# A nanobody against a DUF1476 domain-containing protein, change by change

The starting design is a nanobody (VHH) that sits against a largely helical face of its target, a DUF1476 domain-containing protein from Alphaproteobacteria. Nothing here has been assayed: the structures and all effects on binding are model predictions.

Target sequence: MTTFDKREEGFERKFALDEEQKFKAEARRSKLLGLWVADKLGLSGDAAAAYAKEVVVADLEEAGDADVVRKVTKDLADKGITLPETELRAKMTELYAQAVQEVKAGI

Starting nanobody: QVQLQESGGGLVQAGGSLRLSCAASGSFSDIPMIDWDRQAPGKQRELVATILITGSTNYADSVKGRFTISRDNAKNTVYLQMNSLKPEDTAVYYCNALSLDSSANLGFYWGQGTQVTVSS

A model of the two together, with the target as the first chain:
Amino acid sequence: MTTFDKREEGFERKFALDEEQKFKAEARRSKLLGLWVADKLGLSGDAAAAYAKEVVVADLEEAGDADVVRKVTKDLADKGITLPETELRAKMTELYAQAVQEVKAGI
Amino acid sequence: QVQLQESGGGLVQAGGSLRLSCAASGSFSDIPMIDWDRQAPGKQRELVATILITGSTNYADSVKGRFTISRDNAKNTVYLQMNSLKPEDTAVYYCNALSLDSSANLGFYWGQGTQVTVSS
């Protein structure tokens, strides 16, 4: 299932601000995660923003978070950094909560 | 900030073709995703086609094989080629974009729409 398929389902069932807000929050969560991982990779400025874009694009290709988890884990491992999946998912949950607050605040 | 300008709508007979354009004011390297949506009178807005910066595309089942989304990065423009048009394709078509710039600013933007009318 692609991100396109999930968005299409939302339009067909009951479109509401919640489904659009979910999409926006998921994209923002992936941007926040990308910036957090970029810092661990030693990236800053434009390079950090470019990495965050790669994470957002990975999220857009596949519904759910499997592509994002795979990408982040691989990129960290390529730099010799091991981040257990349980810790990564805990961070993603934290960042999703932050992303929801930012979407609701219009930022 | 991204501004989107749709063009190419109009009146066409069933079986005909139209090509919609969506010109973006921002750099396409900052726009990971552009969609075409449509809304027919009295109906909910529906997602029609998506193109990602990677070149990946997806289509609603109702338009597969008839519509093609493409992007021209040199012109900062996304196209929707609509072939074998049906009266059911009559709607206002909107382009919209997800942007992420070099300062990590995330944004969501919509155009004003272009009317497509397919007569039987």

Numbering is sequential along each chain, with no antibody scheme applied. Target residues are labelled as such, and all others are the nanobody's.

CDR3 lays the nonpolar side chains of Leu98, Leu100, Ala104, Leu106 and Phe108 across a surface that includes target Phe23, Arg28, Lys31 and Lys53. In CDR2, Leu52 rests on target Leu60 and Glu61, while Thr54 and Ser56 hydrogen-bond to that glutamate. CDR1 supplies salt bridges, from Asp30 to target Lys53 and from Asp35 to target Arg7. Each design below is built on and compared with the template, meaning the best design so far.

## The CDR loops around target Lys53 and Glu61

Design 1 puts lysine in place of Tyr59 and phenylalanine in place of Leu100, and it underperforms badly in silico. Tyr59 only grazes target Phe4, whereas Leu100 nestles among target Lys31, Lys53 and Val56. The variant cannot be placed reliably on the target. Disturbing the leucine's site is a plausible cause, but either change could be responsible.

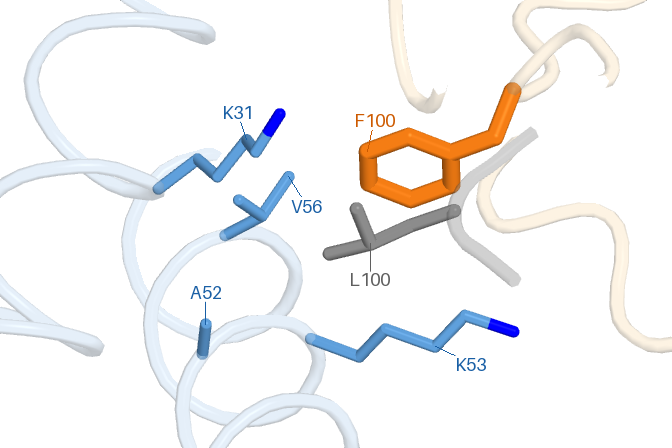
Phenylalanine (new side chain, orange) in place of Leu100 (old side chain, gray), with target Lys31, Ala52, Lys53 and Val56 in blue. In every panel, a dashed line is a polar contact in that particular model; some don't hold up in repeat predictions, and the text doesn't count them.

With tyrosine in place of Ser56, phenylalanine in place of Tyr59 and tyrosine in place of Ser102, predicted affinity decreases sharply in design 2. Ser56 hydrogen-bonds to target Glu61 in the template, and Ser102 skims target Gly45, Asp46 and Ala49. Rings may be awkward where these small serines sit, though there is no dependable structure to check.

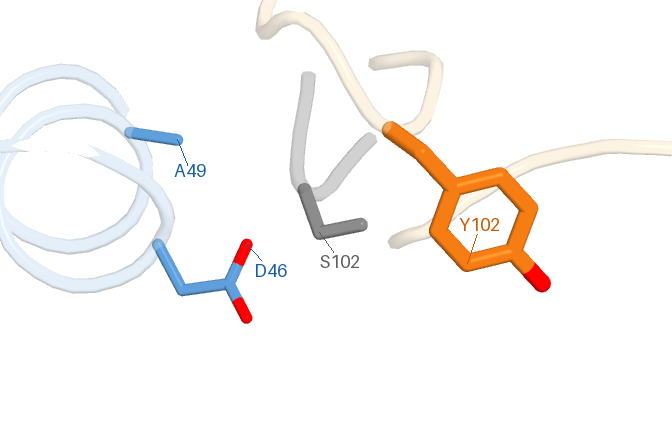
Tyrosine in place of Ser102, beside target Asp46 and Ala49.

Design 3 carries histidine in place of Asp30 and tyrosine in place of both Ile53 and Ser102. It underperforms the template by a wide margin in silico. Histidine lacks the negative charge that pairs Asp30 with target Lys53, and the tyrosines add bulk at positions with only marginal contact. The binding mode becomes uncertain, and the effects cannot be separated.

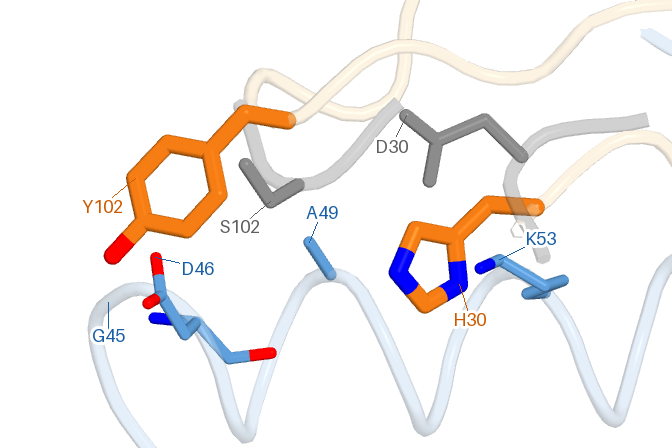
Histidine in place of Asp30 and tyrosine in place of Ser102, overlaid on the template's pose near target Gly45, Asp46, Ala49 and Lys53.

## CDR1 and target Arg7

Design 4 has serine in place of Asp35, and predicted affinity increases. The salt bridge to target Arg7 becomes a hydrogen bond, and Pro32 comes to rest against target Val57. A carboxylate is costly to strip of water, so a small neutral hydroxyl may engage the arginine more cheaply and let the loop settle. This design becomes the template.

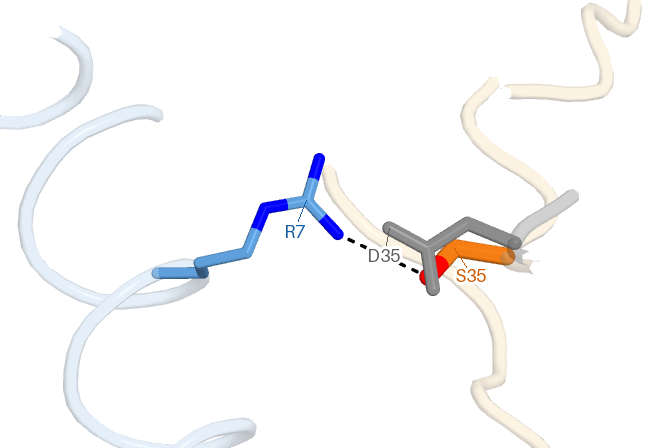
Serine in place of Asp35, next to target Arg7.

## CDR3 and its neighbours along the helices

Phenylalanine in place of Leu106 and glycine in place of Phe108 give design 5 a large decrease in predicted affinity. Phe106 meets target Ala27 and Arg28 just as the leucine does, but glycine leaves nothing to cover target Phe23 and Lys24. The nanobody shifts, bringing Trp110 against target Glu20 while Ala104 loses its hold on target Lys31 and Leu35. The missing ring at 108 is the likelier culprit, although it is not tested alone.

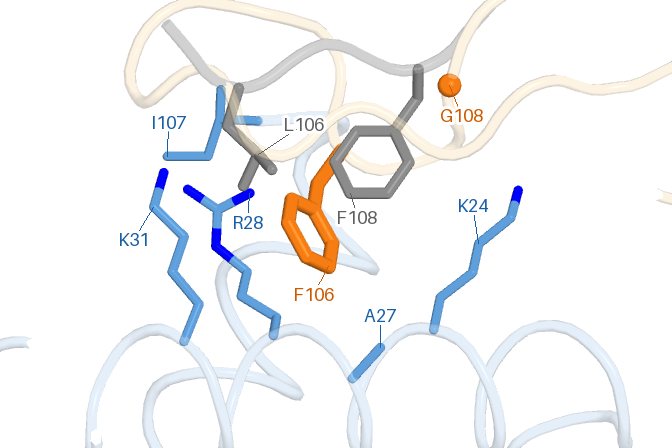
Phenylalanine in place of Leu106 and glycine in place of Phe108, with the template overlaid on the new pose by target Lys24, Ala27, Arg28 and Lys31.

Design 6 combines glutamate in place of Ser29, arginine in place of Thr54 and glutamine in place of Leu100, and strongly underperforms in silico. In the template, the Ser29 backbone bonds to target Lys53, Thr54 bonds to target Glu61, and Leu100 lies against target Lys31, Ala52, Lys53 and Val56. No convincing complex emerges. Lysine stems are hydrocarbon, so the site around position 100 is probably greasier than its charges suggest and may suit an amide poorly.

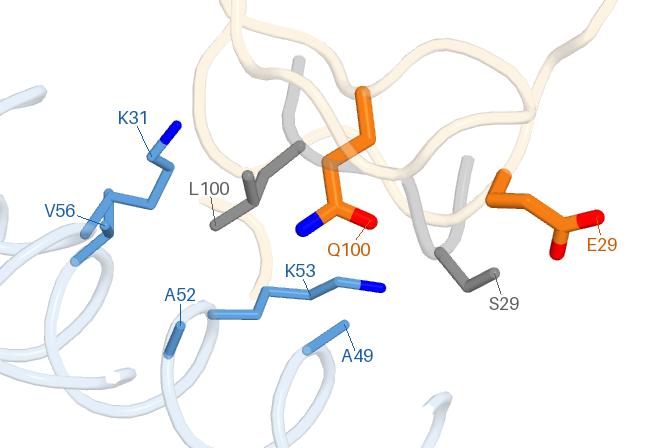
Glutamine in place of Leu100 and glutamate in place of Ser29, overlaid on the template's pose with target Lys31, Ala52, Lys53 and Val56.

In design 7, tyrosine in place of Asn58 accompanies aspartate in place of Leu100. Predicted affinity decreases steeply. Position 58 trades contact with target Phe4 for hydrogen bonds to the backbone of target Leu60 and Glu61, but Asp100 gives up the leucine's packing and merely brushes target Lys31 and Ala49. The nanobody moves, and Leu98 leaves target Phe23. Nearby lysines apparently do not make this a good home for an acid.

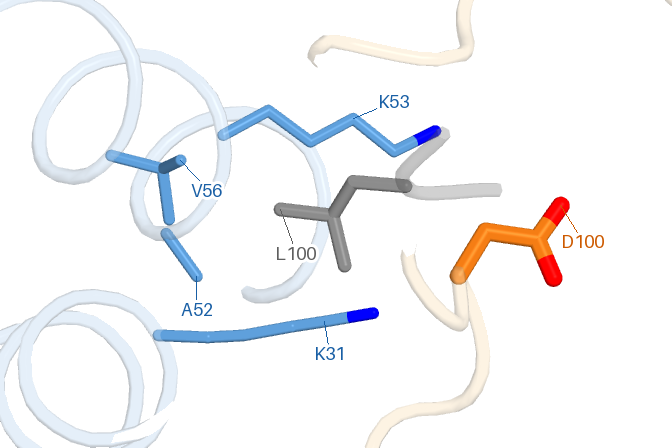
Aspartate in place of Leu100, among target Lys31, Ala52, Lys53 and Val56.

Design 8, with arginine in place of Ala104, underperforms severely in silico. The backbone hydrogen bond to target Lys31 survives, but the alanine's fit against target Leu35 and Ala49 is gone, and Pro32 and Leu98 lose contacts too. A niche that suits a methyl group seems unable to take a long, charged side chain.

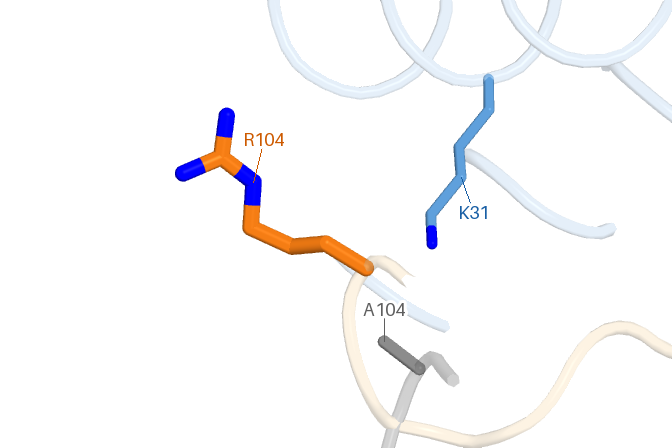
Arginine in place of Ala104 near target Lys31, with the template overlaid on the new pose.

Design 9 uses alanine in place of Pro32, arginine in place of Thr54 and aspartate in place of Leu100, and its predicted affinity decreases greatly. The original residues touch target Val57, target Glu61 and the site between target Lys31 and Lys53, respectively. The variant finds no trustworthy placement. Charge at 100 is again a suspect, but so are the other changes.

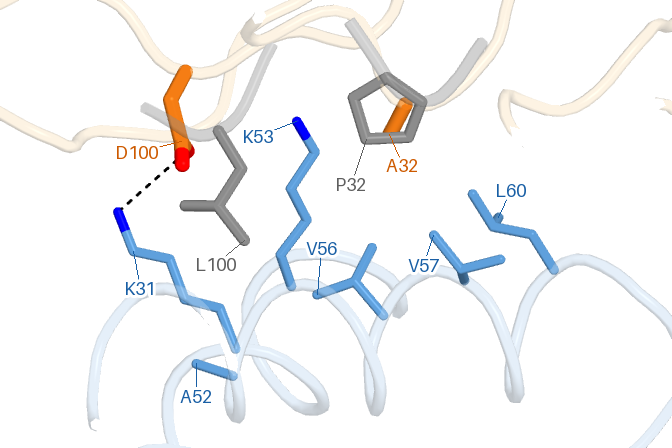
Aspartate in place of Leu100 and alanine in place of Pro32, with target Lys31, Lys53, Val56 and Val57.

## CDR1 and the tip of CDR3

Design 10 brings glutamine in place of Met33, valine in place of Ile34 and lysine in place of Ser102, and it outperforms the template in silico. Gln33 keeps the methionine's contact with target Leu60 but not with target Phe23, and position 34 stays out of the interface. Pro32 gains contact with target Lys53, while the Asp30 salt bridge and some packing by Leu98 and Leu100 disappear. These contacts do not explain the gain. Lys102 only skirts target Asp46, although attraction between their charges might help. All three changes carry forward.

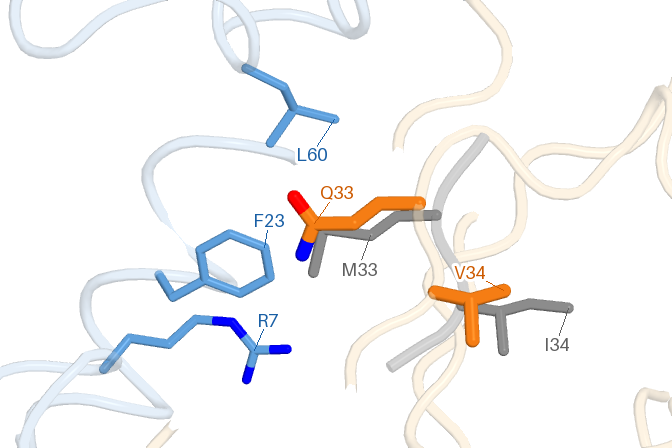
Glutamine in place of Met33 and valine in place of Ile34, with target Arg7, Phe23 and Leu60.

## The leucines of CDR2 and CDR3

Design 11 has phenylalanine in place of Leu52, aspartate in place of Leu106 and asparagine in place of Phe108. The decrease in predicted affinity is large. In the template, Leu52 covers target Leu60 and Glu61, while Leu106 and Phe108 span target Phe23, Lys24, Ala27 and Arg28. Short polar groups probably cannot replace that CDR3 surface, though no reliable structure confirms it.

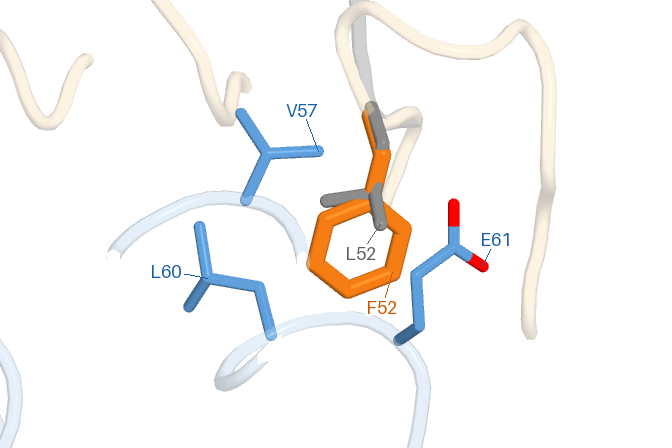
Phenylalanine in place of Leu52, overlaid on the template's pose by target Val57, Leu60 and Glu61.

With threonine in place of Leu100 as its only change, design 12 underperforms heavily in silico. Leucine reaches target Lys31, Ala52 and Lys53, whereas the threonine variant has no well-defined binding mode. Here the effect belongs to position 100, where threonine is presumably too short and polar to fill the site.

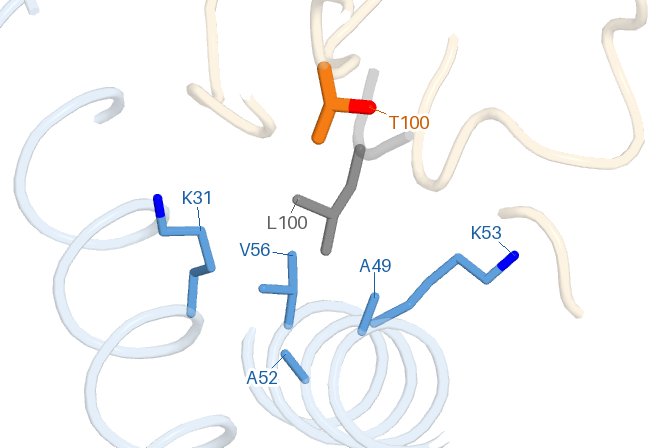
Threonine in place of Leu100, overlaid on the template's pose with target Lys31, Ala49, Ala52, Lys53 and Val56.

Design 13 takes asparagine in place of Asp30, histidine in place of Leu100 and tryptophan in place of Leu106, and predicted affinity decreases sharply. Asp30 by now has little contact with target Lys53, so suspicion falls on replacing the leucines, both of which lie closely against the helices. The modelled complex is too uncertain to say more.

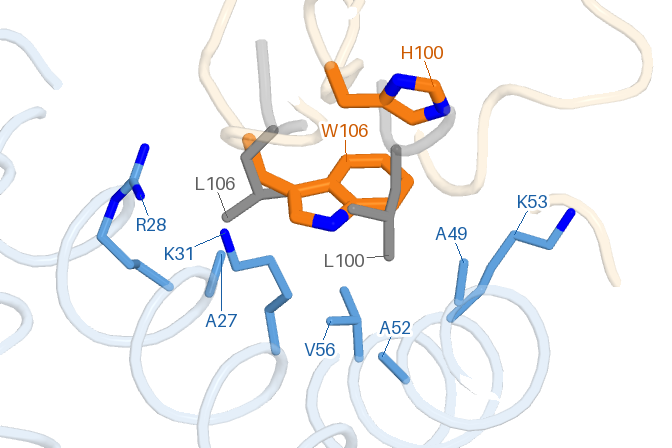
Tryptophan in place of Leu106 and histidine in place of Leu100, overlaid on the template's pose with target Ala27, Arg28, Lys31 and Lys53.

Glutamine in place of Leu52 makes design 14 underperform by a wide margin in silico. Gln52 still meets target Leu60 but loses the leucine's packing against target Glu61. The position seems to call for nonpolar surface along the glutamate's stem, even though an amide could in principle hydrogen-bond to its tip.

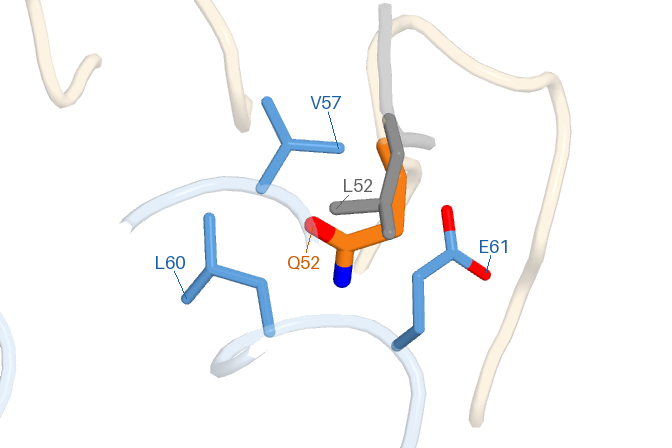
Glutamine in place of Leu52, beside target Val57, Leu60 and Glu61.

In design 15, with tyrosine in place of Asp30, phenylalanine in place of Leu52 and glutamine in place of Leu106, predicted affinity decreases greatly. The changes affect the leucines that cover target Leu60 and Glu61 on one helix and target Ala27 and Arg28 on another. No credible placement results, so added bulk and added polarity both remain possible causes.

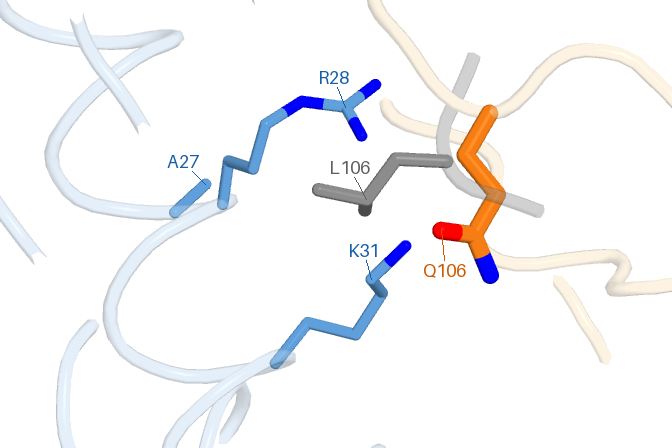
Glutamine in place of Leu106, overlaid on the template's pose near target Ala27, Arg28 and Lys31.

Design 16 puts asparagine in place of Asp101, glutamine in place of Leu106 and methionine in place of Phe108. It underperforms badly in silico. Asp101 only grazes target Ala49, so poorer coverage of the helix from target Phe23 to Arg28 is the more natural explanation, although the variant's position is unresolved.

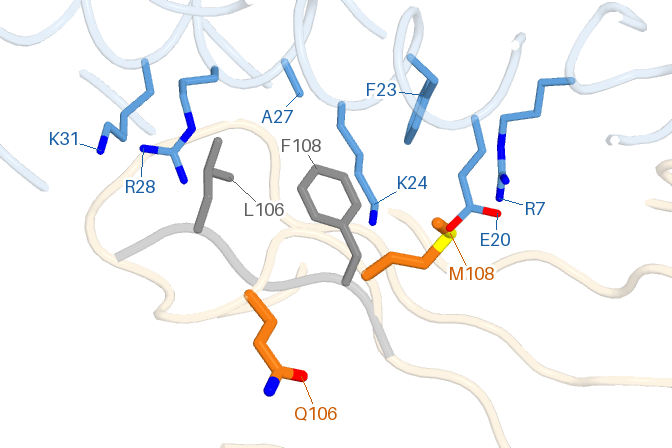
Methionine in place of Phe108 and glutamine in place of Leu106, overlaid on the template's pose with target Phe23, Lys24, Ala27 and Arg28.

## Around target Glu61, Phe23 and Lys53

Design 17 pairs valine in place of Pro32 with lysine in place of Ser56, and predicted affinity increases. Valine keeps the proline's contacts with target Lys53 and Val57. Where serine simply hydrogen-bonds to target Glu61, lysine lies along that residue and bonds to its backbone. Leu98 regains target Phe23, the Leu100 backbone bonds to target Lys53, and Lys102 settles against target Asp46, while Ser29 and Gln33 lose contacts. Lysine's reach and charge plausibly suit this acidic edge, but valine may share the credit. Both changes enter the template.

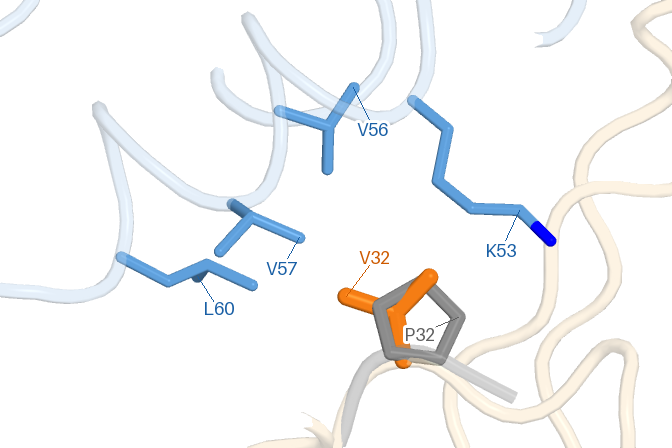
Valine in place of Pro32, with target Lys53, Val56, Val57 and Leu60.

Design 18, with arginine in place of Thr54 and tyrosine in place of Leu98, strongly underperforms in silico. Arg54 engages target Glu61 more closely than threonine does, but Tyr98 keeps only target Phe23 and loses target Ala27. Leu100 also parts from target Ala52, Lys102 from target Asp46, and Trp110 from its hydrogen-bond partner, target Glu20. One or both larger side chains may be unseating CDR3.

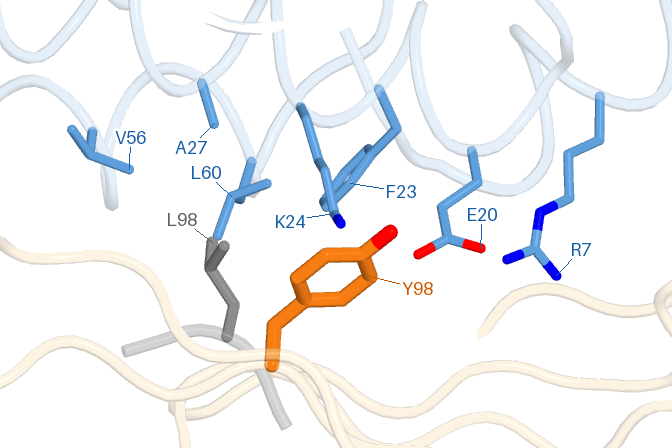
Tyrosine in place of Leu98, with target Glu20, Phe23, Ala27, Val56 and Leu60.

Design 19 has tyrosine in place of Leu100, and predicted affinity is essentially unchanged. Tyrosine keeps the leucine's packing partners, adds target Ala49 and Val56, and hydrogen-bonds to the backbone of that alanine. However, the backbone bond to target Lys53 goes, Lys102 leaves target Asp46, and Ala104 leaves target Leu35. The site evidently has room for a ring, but gains and losses appear to cancel, and the template keeps leucine.

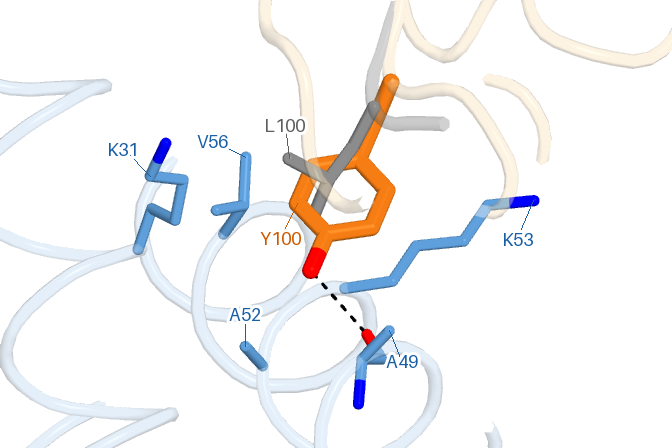
Tyrosine in place of Leu100, among target Lys31, Ala49, Ala52, Lys53 and Val56.

## The whole interface

The best overall is design 17, which far outperforms the starting nanobody in silico. It differs from the start by Val32, Gln33, Val34, Ser35, Lys56 and Lys102, and its interface is predicted with confidence.

Final nanobody: QVQLQESGGGLVQAGGSLRLSCAASGSFSDIVQVSWDRQAPGKQRELVATILITGKTNYADSVKGRFTISRDNAKNTVYLQMNSLKPEDTAVYYCNALSLDKSANLGFYWGQGTQVTVSS

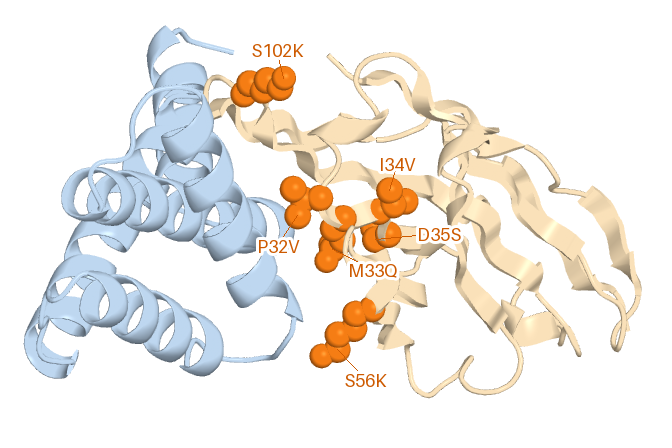
The final complex, with the target in pale blue, the nanobody in pale orange and the side chains that differ from the start as orange spheres.

The predictions favor a binder that lays nonpolar side chains along this target's helices, including the stems of its charged residues. The clearest evidence is for leucine at 52 against target Leu60 and Glu61, a small residue such as alanine at 104 against target Leu35 and Ala49, and leucine or tyrosine at 100 between target Lys31 and Lys53. Leu98, Leu106 and Phe108 cover the helix around target Phe23 and Ala27 and look worth keeping, though they are only ever changed alongside other residues.

Around that core, the predictions favor serine over aspartate at 35, facing target Arg7. Lysines at 56 and 102, near target Glu61 and Asp46, belong to favored combinations, as does valine at 32 against target Val57. They argue against short or polar replacements for the core leucines, removal of the ring at 108, and a long, charged side chain at 104.